The starting design is a nanobody of 125 residues, modelled with all three CDR loops and part of its framework against an RNA-binding protein from Deinococcales. All structures and binding outcomes here are computed predictions, and none has been measured.

The target sequence, possibly a single domain of the protein: MTPDQNAQNDVIDLQDYLKFAGLVGTGGEAKFLIQTGEVRLNGEVEIRRRKKIRRGDVIQLDGQEHVVEF

The starting nanobody: EVQLVESGGGVVQPGGSLRLSCAASGFTLRDNRMYWYRQAAGIERELIAYISRKGTIAYVDSVKGRFTISRDNSENTMYLQMNSLRAEDTGLYYCARFERRRIGPSGITLGVPHWGQGTLVTVSS

Numbering runs sequentially along each chain, with no antibody scheme. The binder's Tyr35 and Tyr37 hydrogen-bond to Glu29 on a target helix, while its Leu47, Tyr50, Ala58 and Val60 gather around target Phe32. Binder Arg33 and Arg53 form salt bridges with target Asp62. From CDR3, Phe98 and Arg100 meet the target stretch from Ala21 to Val24. Every mutation is made in the binder, on the best design so far, called the incumbent.

Is Phe98Asp/Gly104Ser predicted to outperform the starting design at binding? In CDR3, Phe98 rests on target Leu23 and Val24, while Gly104 has no lasting contact. No, it underperforms, and the start remains the incumbent. The variant cannot be placed reliably on the target. A charge beside two hydrophobic side chains is a plausible cause, though this design does not separate the mutations.

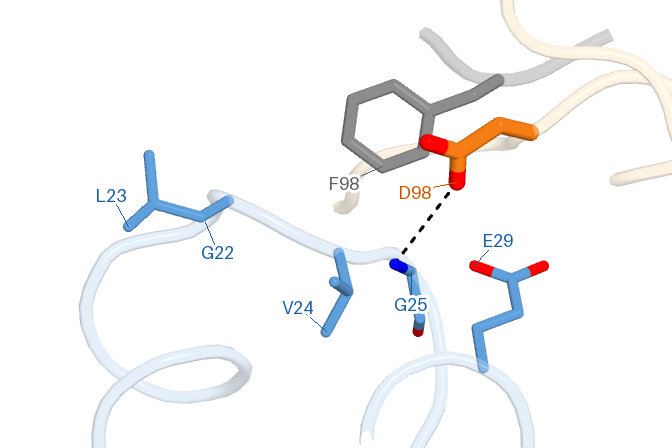
Phe98Asp near target Leu23 and Val24, with the old side chain gray, the new one orange and target residues blue. Each close-up shows one of several predicted models, with close polar atoms joined by dashes; the discussion ignores those that don't recur across predictions.

Is Phe98Tyr/Arg100Gln a weaker or stronger predicted partner? Phe98 lies on target Leu23 and Val24, and Arg100 hydrogen-bonds to the backbone of target Ala21 and Gly22. Weaker, it appears, with no dependable binding geometry. The added hydroxyl may suit the hydrophobic patch poorly, or the shorter glutamine may fall short of the backbone.

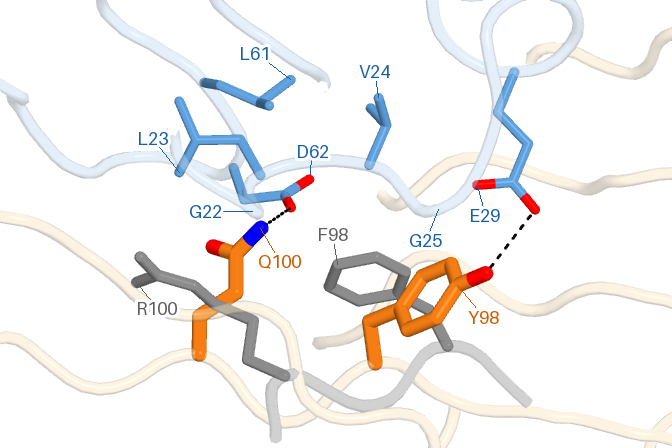
Phe98Tyr/Arg100Gln near target Gly22, Leu23 and Val24.

Is predicted binding gained or reduced with Phe98Val/Thr109Ile? Phe98 covers target Leu23 and Val24, while Thr109, also in CDR3, grazes target Phe20, Ala21 and Gly22. Reduced, and the binder's placement becomes uncertain. Valine is hydrophobic but may be too short to replace the ring, although the isoleucine could also contribute.

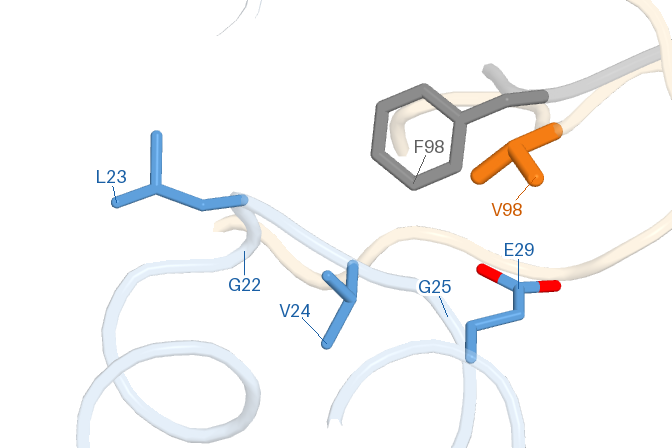
Phe98Val, laid onto the earlier design's pose, near target Leu23 and Val24.

Could Thr109Asn cost the binder some of its modelled grip? Thr109 only skims target Phe20, Ala21 and Gly22. No, the grip stays about as before, and the incumbent stands. Asn109 makes no steady contact, suggesting that the threonine's light touch adds little.

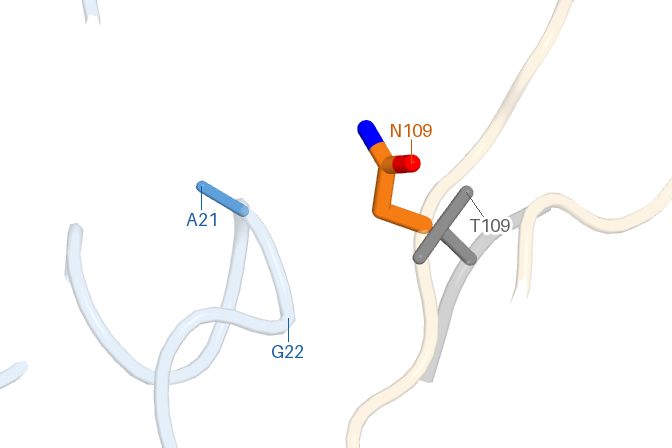
Thr109Asn beside target Ala21 and Gly22.

Does Lys54Thr/Thr109Asn outperform the incumbent in predicted binding? Lys54 in CDR2 leans on target Gly63, and Thr109 brushes target Phe20 to Gly22. Yes, it outperforms, and both mutations are carried forward. Thr54 lightly touches target Asp62 and Gly63, and Asn109 stays peripheral. Binder Ser52 now sits against target Asp62, while binder Arg100 loses its hydrogen bond to target Gly22. Since Thr109Asn alone changes little, the gain probably comes from Lys54Thr, whose shorter side chain may let CDR2 settle better.

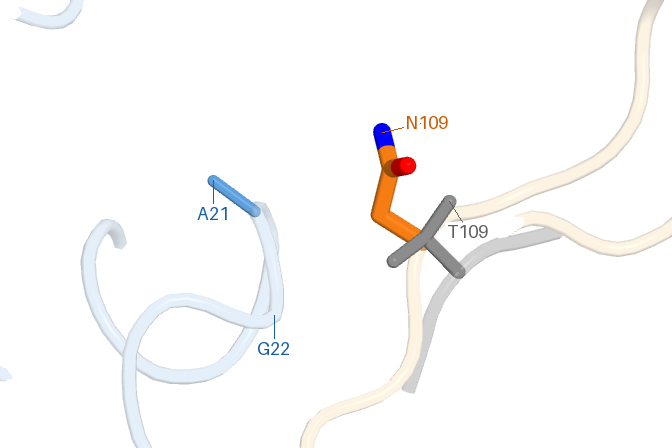
Thr109Asn, one mutation of the pair, beside target Ala21 and Gly22.

Is Phe98His expected to be a weaker or stronger partner? The phenyl ring still lies against target Leu23 and Val24. Much weaker, it appears, and no trustworthy pose emerges. This single mutation shows that the position matters. Histidine is flat and aromatic too, but smaller and more polar, and in this setting it seems unable to replace the hydrophobic contact.

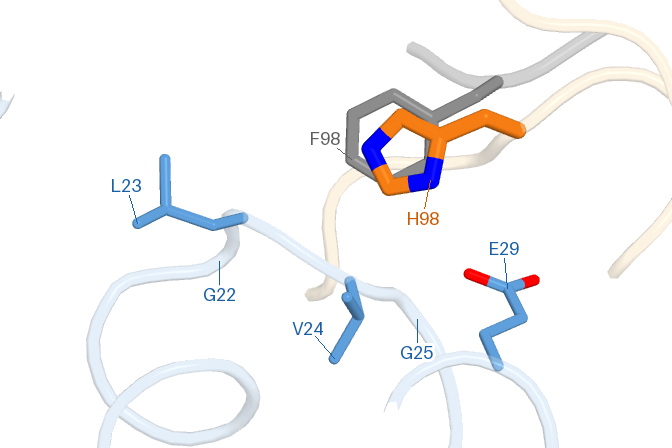
Phe98His near target Leu23, Val24 and Glu29.

Is computed binding gained or reduced with Ser52Gly? Ser52 in CDR2 sits against target Asp62. Neither; it is essentially unchanged, and the incumbent keeps its serine. Gly52 scarcely reaches that aspartate, but binder Tyr50 gains a hydrogen bond to it, which may offset the loss.

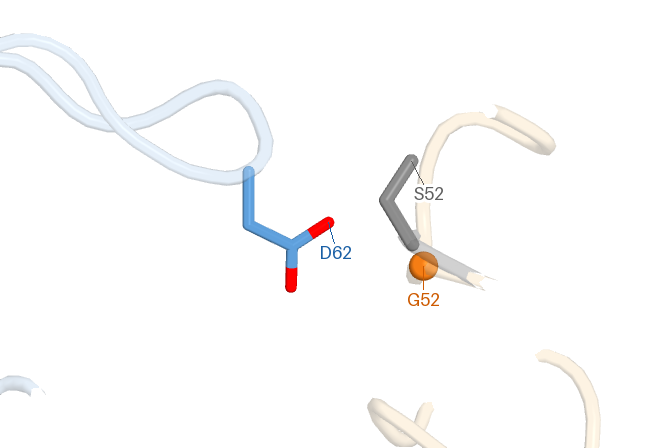
Ser52Gly beside target Asp62.

Could Tyr35Phe/Tyr59Leu/Arg100Asp/Gly111Asp cost the binder some predicted grip? Tyr35 in CDR1 hydrogen-bonds to target Glu29, and Arg100 bonds to the backbone of target Ala21 while lying along Gly22 and Leu23. Tyr59 in CDR2 grazes target Phe32 and Thr36, and Gly111 in CDR3 grazes target Gly22, Val24 and Gly25. Yes, the grip loosens sharply, leaving no reliable pose. Phenylalanine lacks the bonding hydroxyl, and aspartate cannot donate arginine's hydrogen bond. Either could matter, but the four mutations cannot be disentangled.

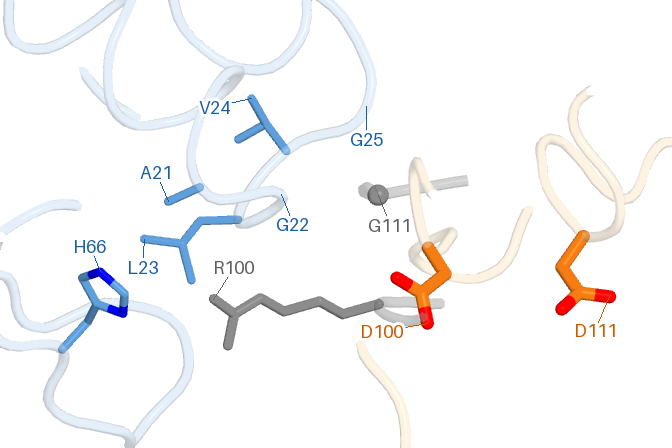
Arg100Asp/Gly111Asp, laid onto the earlier design's pose, near target Ala21 to Gly25.

Does Arg33Tyr/Phe98Asn outperform the incumbent in modelled binding? Arg33 in CDR1 forms a salt bridge with target Asp62 and bonds to the backbone of target Leu23, while Phe98 covers target Leu23 and Val24. No, it underperforms by a wide margin, and its position on the target is unresolved. Removing a charge pair and a hydrophobic contact together probably explains this, in unknown shares.

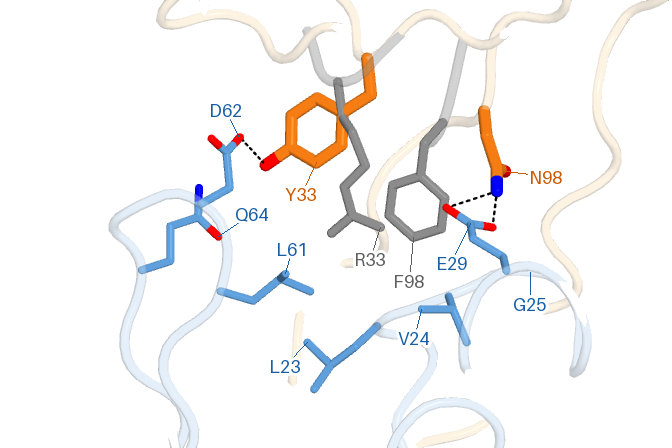
Arg33Tyr/Phe98Asn near target Leu23, Val24 and Asp62.

Is Ser52Gly/Phe98Leu a weaker or stronger partner in the prediction? Ser52 contacts target Asp62, and Phe98 contacts target Leu23 and Val24. Weaker, it appears, with no convincing placement. Ser52Gly alone makes little difference, so suspicion falls on Phe98Leu. Hydrophobicity seems insufficient here, and a flat ring may fit better than a branched chain.

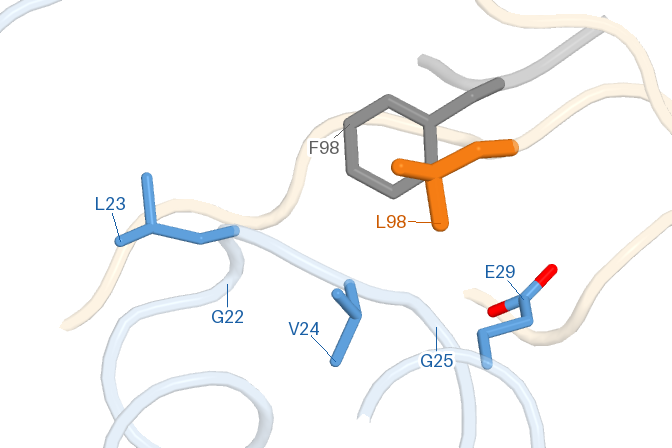
Phe98Leu near target Leu23 and Val24.

Is predicted binding gained or reduced with Thr56Ser? Thr56 in CDR2 makes only glancing contact with target Glu38. Gained, and this design becomes the incumbent. Ser56 hydrogen-bonds to that glutamate. Both side chains carry a hydroxyl, so shedding the methyl group probably frees it to turn toward the carboxylate.

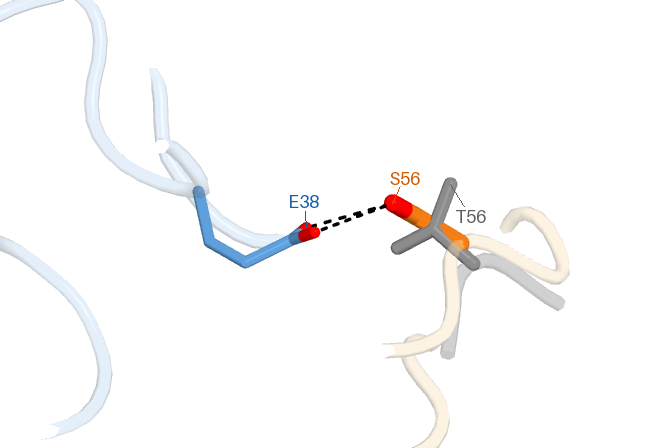
Thr56Ser beside target Glu38.

Could Phe98His/Leu110Glu cost the binder some of its computed grip? Phe98 rests on target Leu23 and Val24, and Leu110 in CDR3 just reaches target Gly22. Yes, the grip loosens. His98 keeps only target Val24, and Glu110 brushes target Gly25. Binder Tyr37 loses its hydrogen bond to target Glu29, and binder Arg53 and Arg100 stop packing against target Gln64 and Leu23, respectively. Poorer coverage of the hydrophobic patch is a likely contributor.

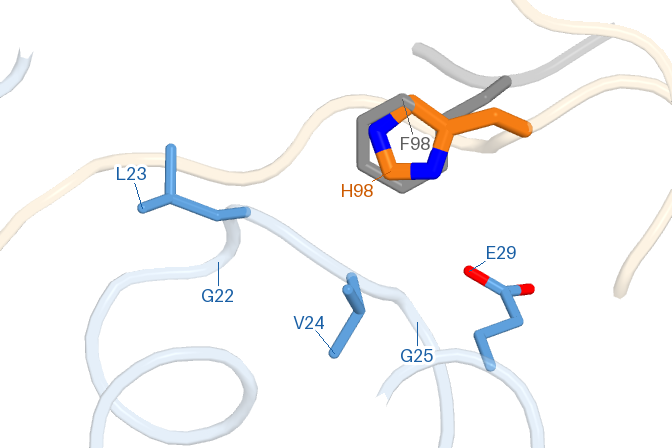
Phe98His near target Gly22 to Gly25.

Is Phe98His/Pro113Leu predicted to outperform the incumbent at binding? Phe98 lies on target Leu23 and Val24, while Pro113 in CDR3 has no persistent contact. Yes, it outperforms, and both mutations are kept. His98 retains both packing partners and hydrogen-bonds to the backbone of target Gly22 and Leu23. Leu113 presses against target Glu29, although binder Tyr37 loses its bond there. Histidine fares poorly in the earlier designs that keep Pro113, so replacing the rigid proline may let the loop orient the ring for hydrogen bonding. Pro113Leu is untested alone, so the gain belongs to the pair.

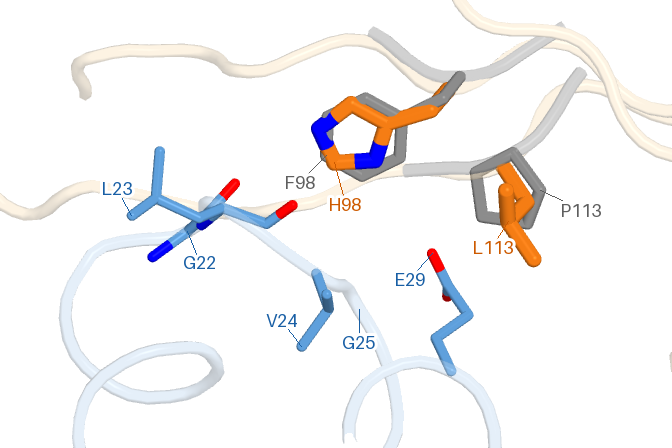
Phe98His/Pro113Leu near target Gly22, Leu23, Val24 and Glu29.

Is Ser52Gly/Ile57Thr a weaker or stronger modelled partner? In CDR2, Ser52 lies against target Asp62 and Ile57 skims target Glu38. Apparently neither, so the incumbent stays. Gly52 and Thr57 touch those same residues only faintly, suggesting that neither original side chain carries much of the interface.

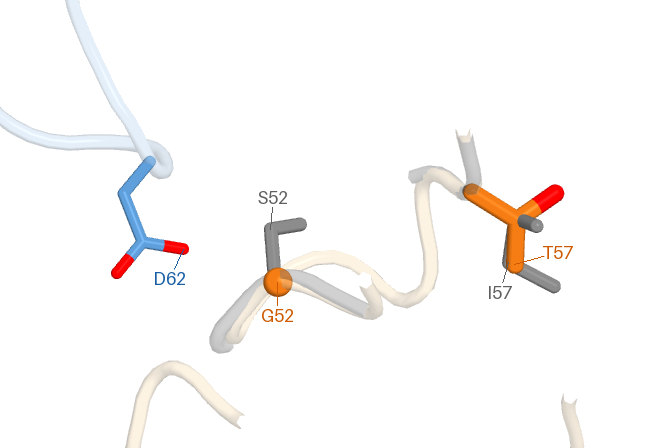
Ser52Gly/Ile57Thr with target Asp62.

Is expected binding gained or reduced with Gly104Ser? Gly104 has no stable contact with the target. Neither; it is about the same, and the mutation is not kept. Ser104 finds no partner either. This hints that Phe98Asp drives the loss in the first design, though the background now differs.

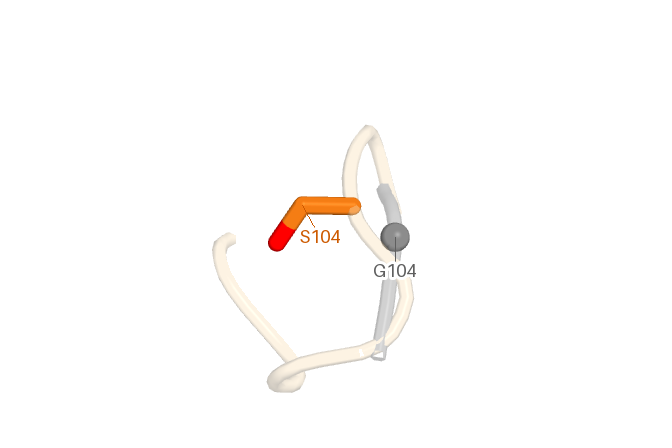
Gly104Ser, with no target residue close enough to be drawn.

Could Ala58Val/Arg100Lys cost the binder some predicted grip? Ala58 in CDR2 nestles against target Phe32, Thr36 and Glu38, while Arg100 bonds to the backbone of target Ala21 and lies along Gly22 and Leu23. Yes, the grip loosens greatly. Val58 keeps the same neighbours, but Lys100 retains only target Gly22, and binder Ser52 loses its packing against target Asp62. Positive charge alone may not replace arginine's broad, hydrogen-bonding guanidinium group, though crowding by valine cannot be excluded.

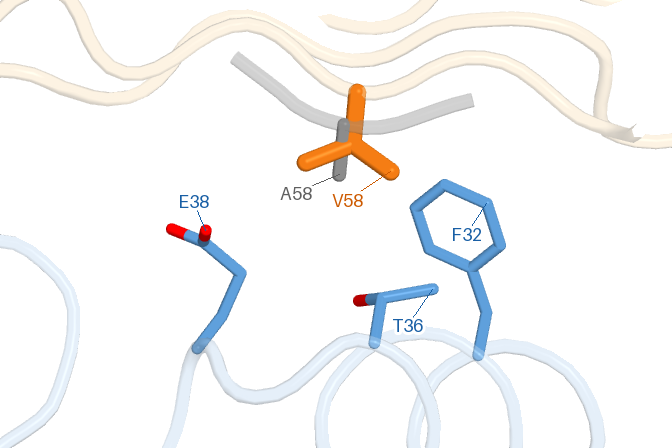
Ala58Val among target Phe32, Thr36 and Glu38.

Does Ile108Gly outperform the incumbent in computed binding? Ile108 in CDR3 has no consistent contact with the target. No, they perform alike, and the isoleucine stays. Gly108 makes no steady contact either, which probably explains why so large a side chain is dispensable.

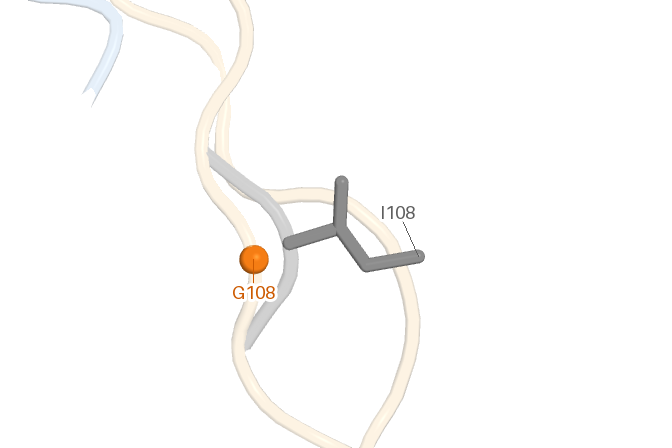
Ile108Gly, with no target residue near enough to appear.

Is Ser52Gly/Thr54Asp/Asn109Phe/Leu110Glu a weaker or stronger predicted partner? Ser52 rests on target Asp62, and Thr54 grazes target Asp62 and Gly63. Asn109 now lies against target Ala21, and Leu110 brushes target Gly22. Stronger, it appears, and all four mutations are carried forward. Asp54 packs against target Asp62 and Gly63 and hydrogen-bonds to the latter's backbone, while Gly52, Phe109 and Glu110 touch the target only lightly. The new bond may help, but Asp54 also brings a negative charge close to target Asp62. The contacts therefore do not fully explain the gain, and no single mutation can claim it.

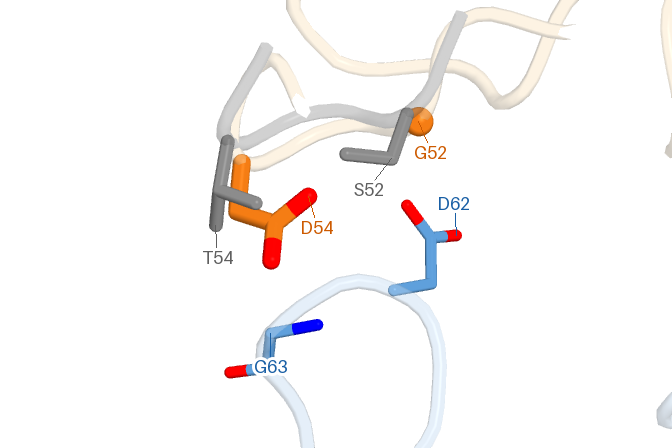
Thr54Asp/Ser52Gly beside target Asp62 and Gly63.

This last incumbent is the best design overall and is predicted to bind far better than the start, with a confidently modelled interface. It carries Ser52Gly/Lys54Asp/Thr56Ser/Phe98His/Thr109Phe/Leu110Glu/Pro113Leu.

Its sequence: EVQLVESGGGVVQPGGSLRLSCAASGFTLRDNRMYWYRQAAGIERELIAYIGRDGSIAYVDSVKGRFTISRDNSENTMYLQMNSLRAEDTGLYYCARHERRRIGPSGIFEGVLHWGQGTLVTVSS

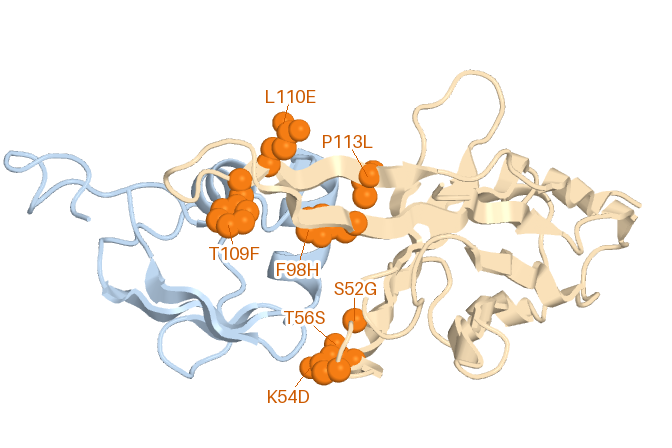
The whole final complex, with the target pale blue, the binder pale orange and side chains that differ from the start as orange spheres.

The predictions favor a binder that meets the target's acidic residues with arginines and hydroxyls. Binder Arg33 pairs with target Glu29 and Asp62, and binder Arg53 with Asp62 as well, while binder Tyr35 and Ser56 bond to target Glu29 and Glu38, respectively. Around target Phe32, the best design retains the packing of its Leu47, Tyr50 and small Ala58. At binder position 54, the favored designs carry a short polar side chain.

Along target Ala21 to Val24, the predictions favor arginine at binder position 100 and a flat ring at 98, either phenylalanine or, in the better designs, histidine accompanied by Leu113. They disfavor histidine without that companion, and every design with aspartate, asparagine, valine, leucine or tyrosine at 98 does worse. Replacing binder Arg33, Tyr35, Ala58 or Arg100 also looks risky, even with a similar residue, although that evidence comes from combined mutations. The changes tried at binder positions 104 and 108, which lack steady contact with the target, offer little predicted benefit.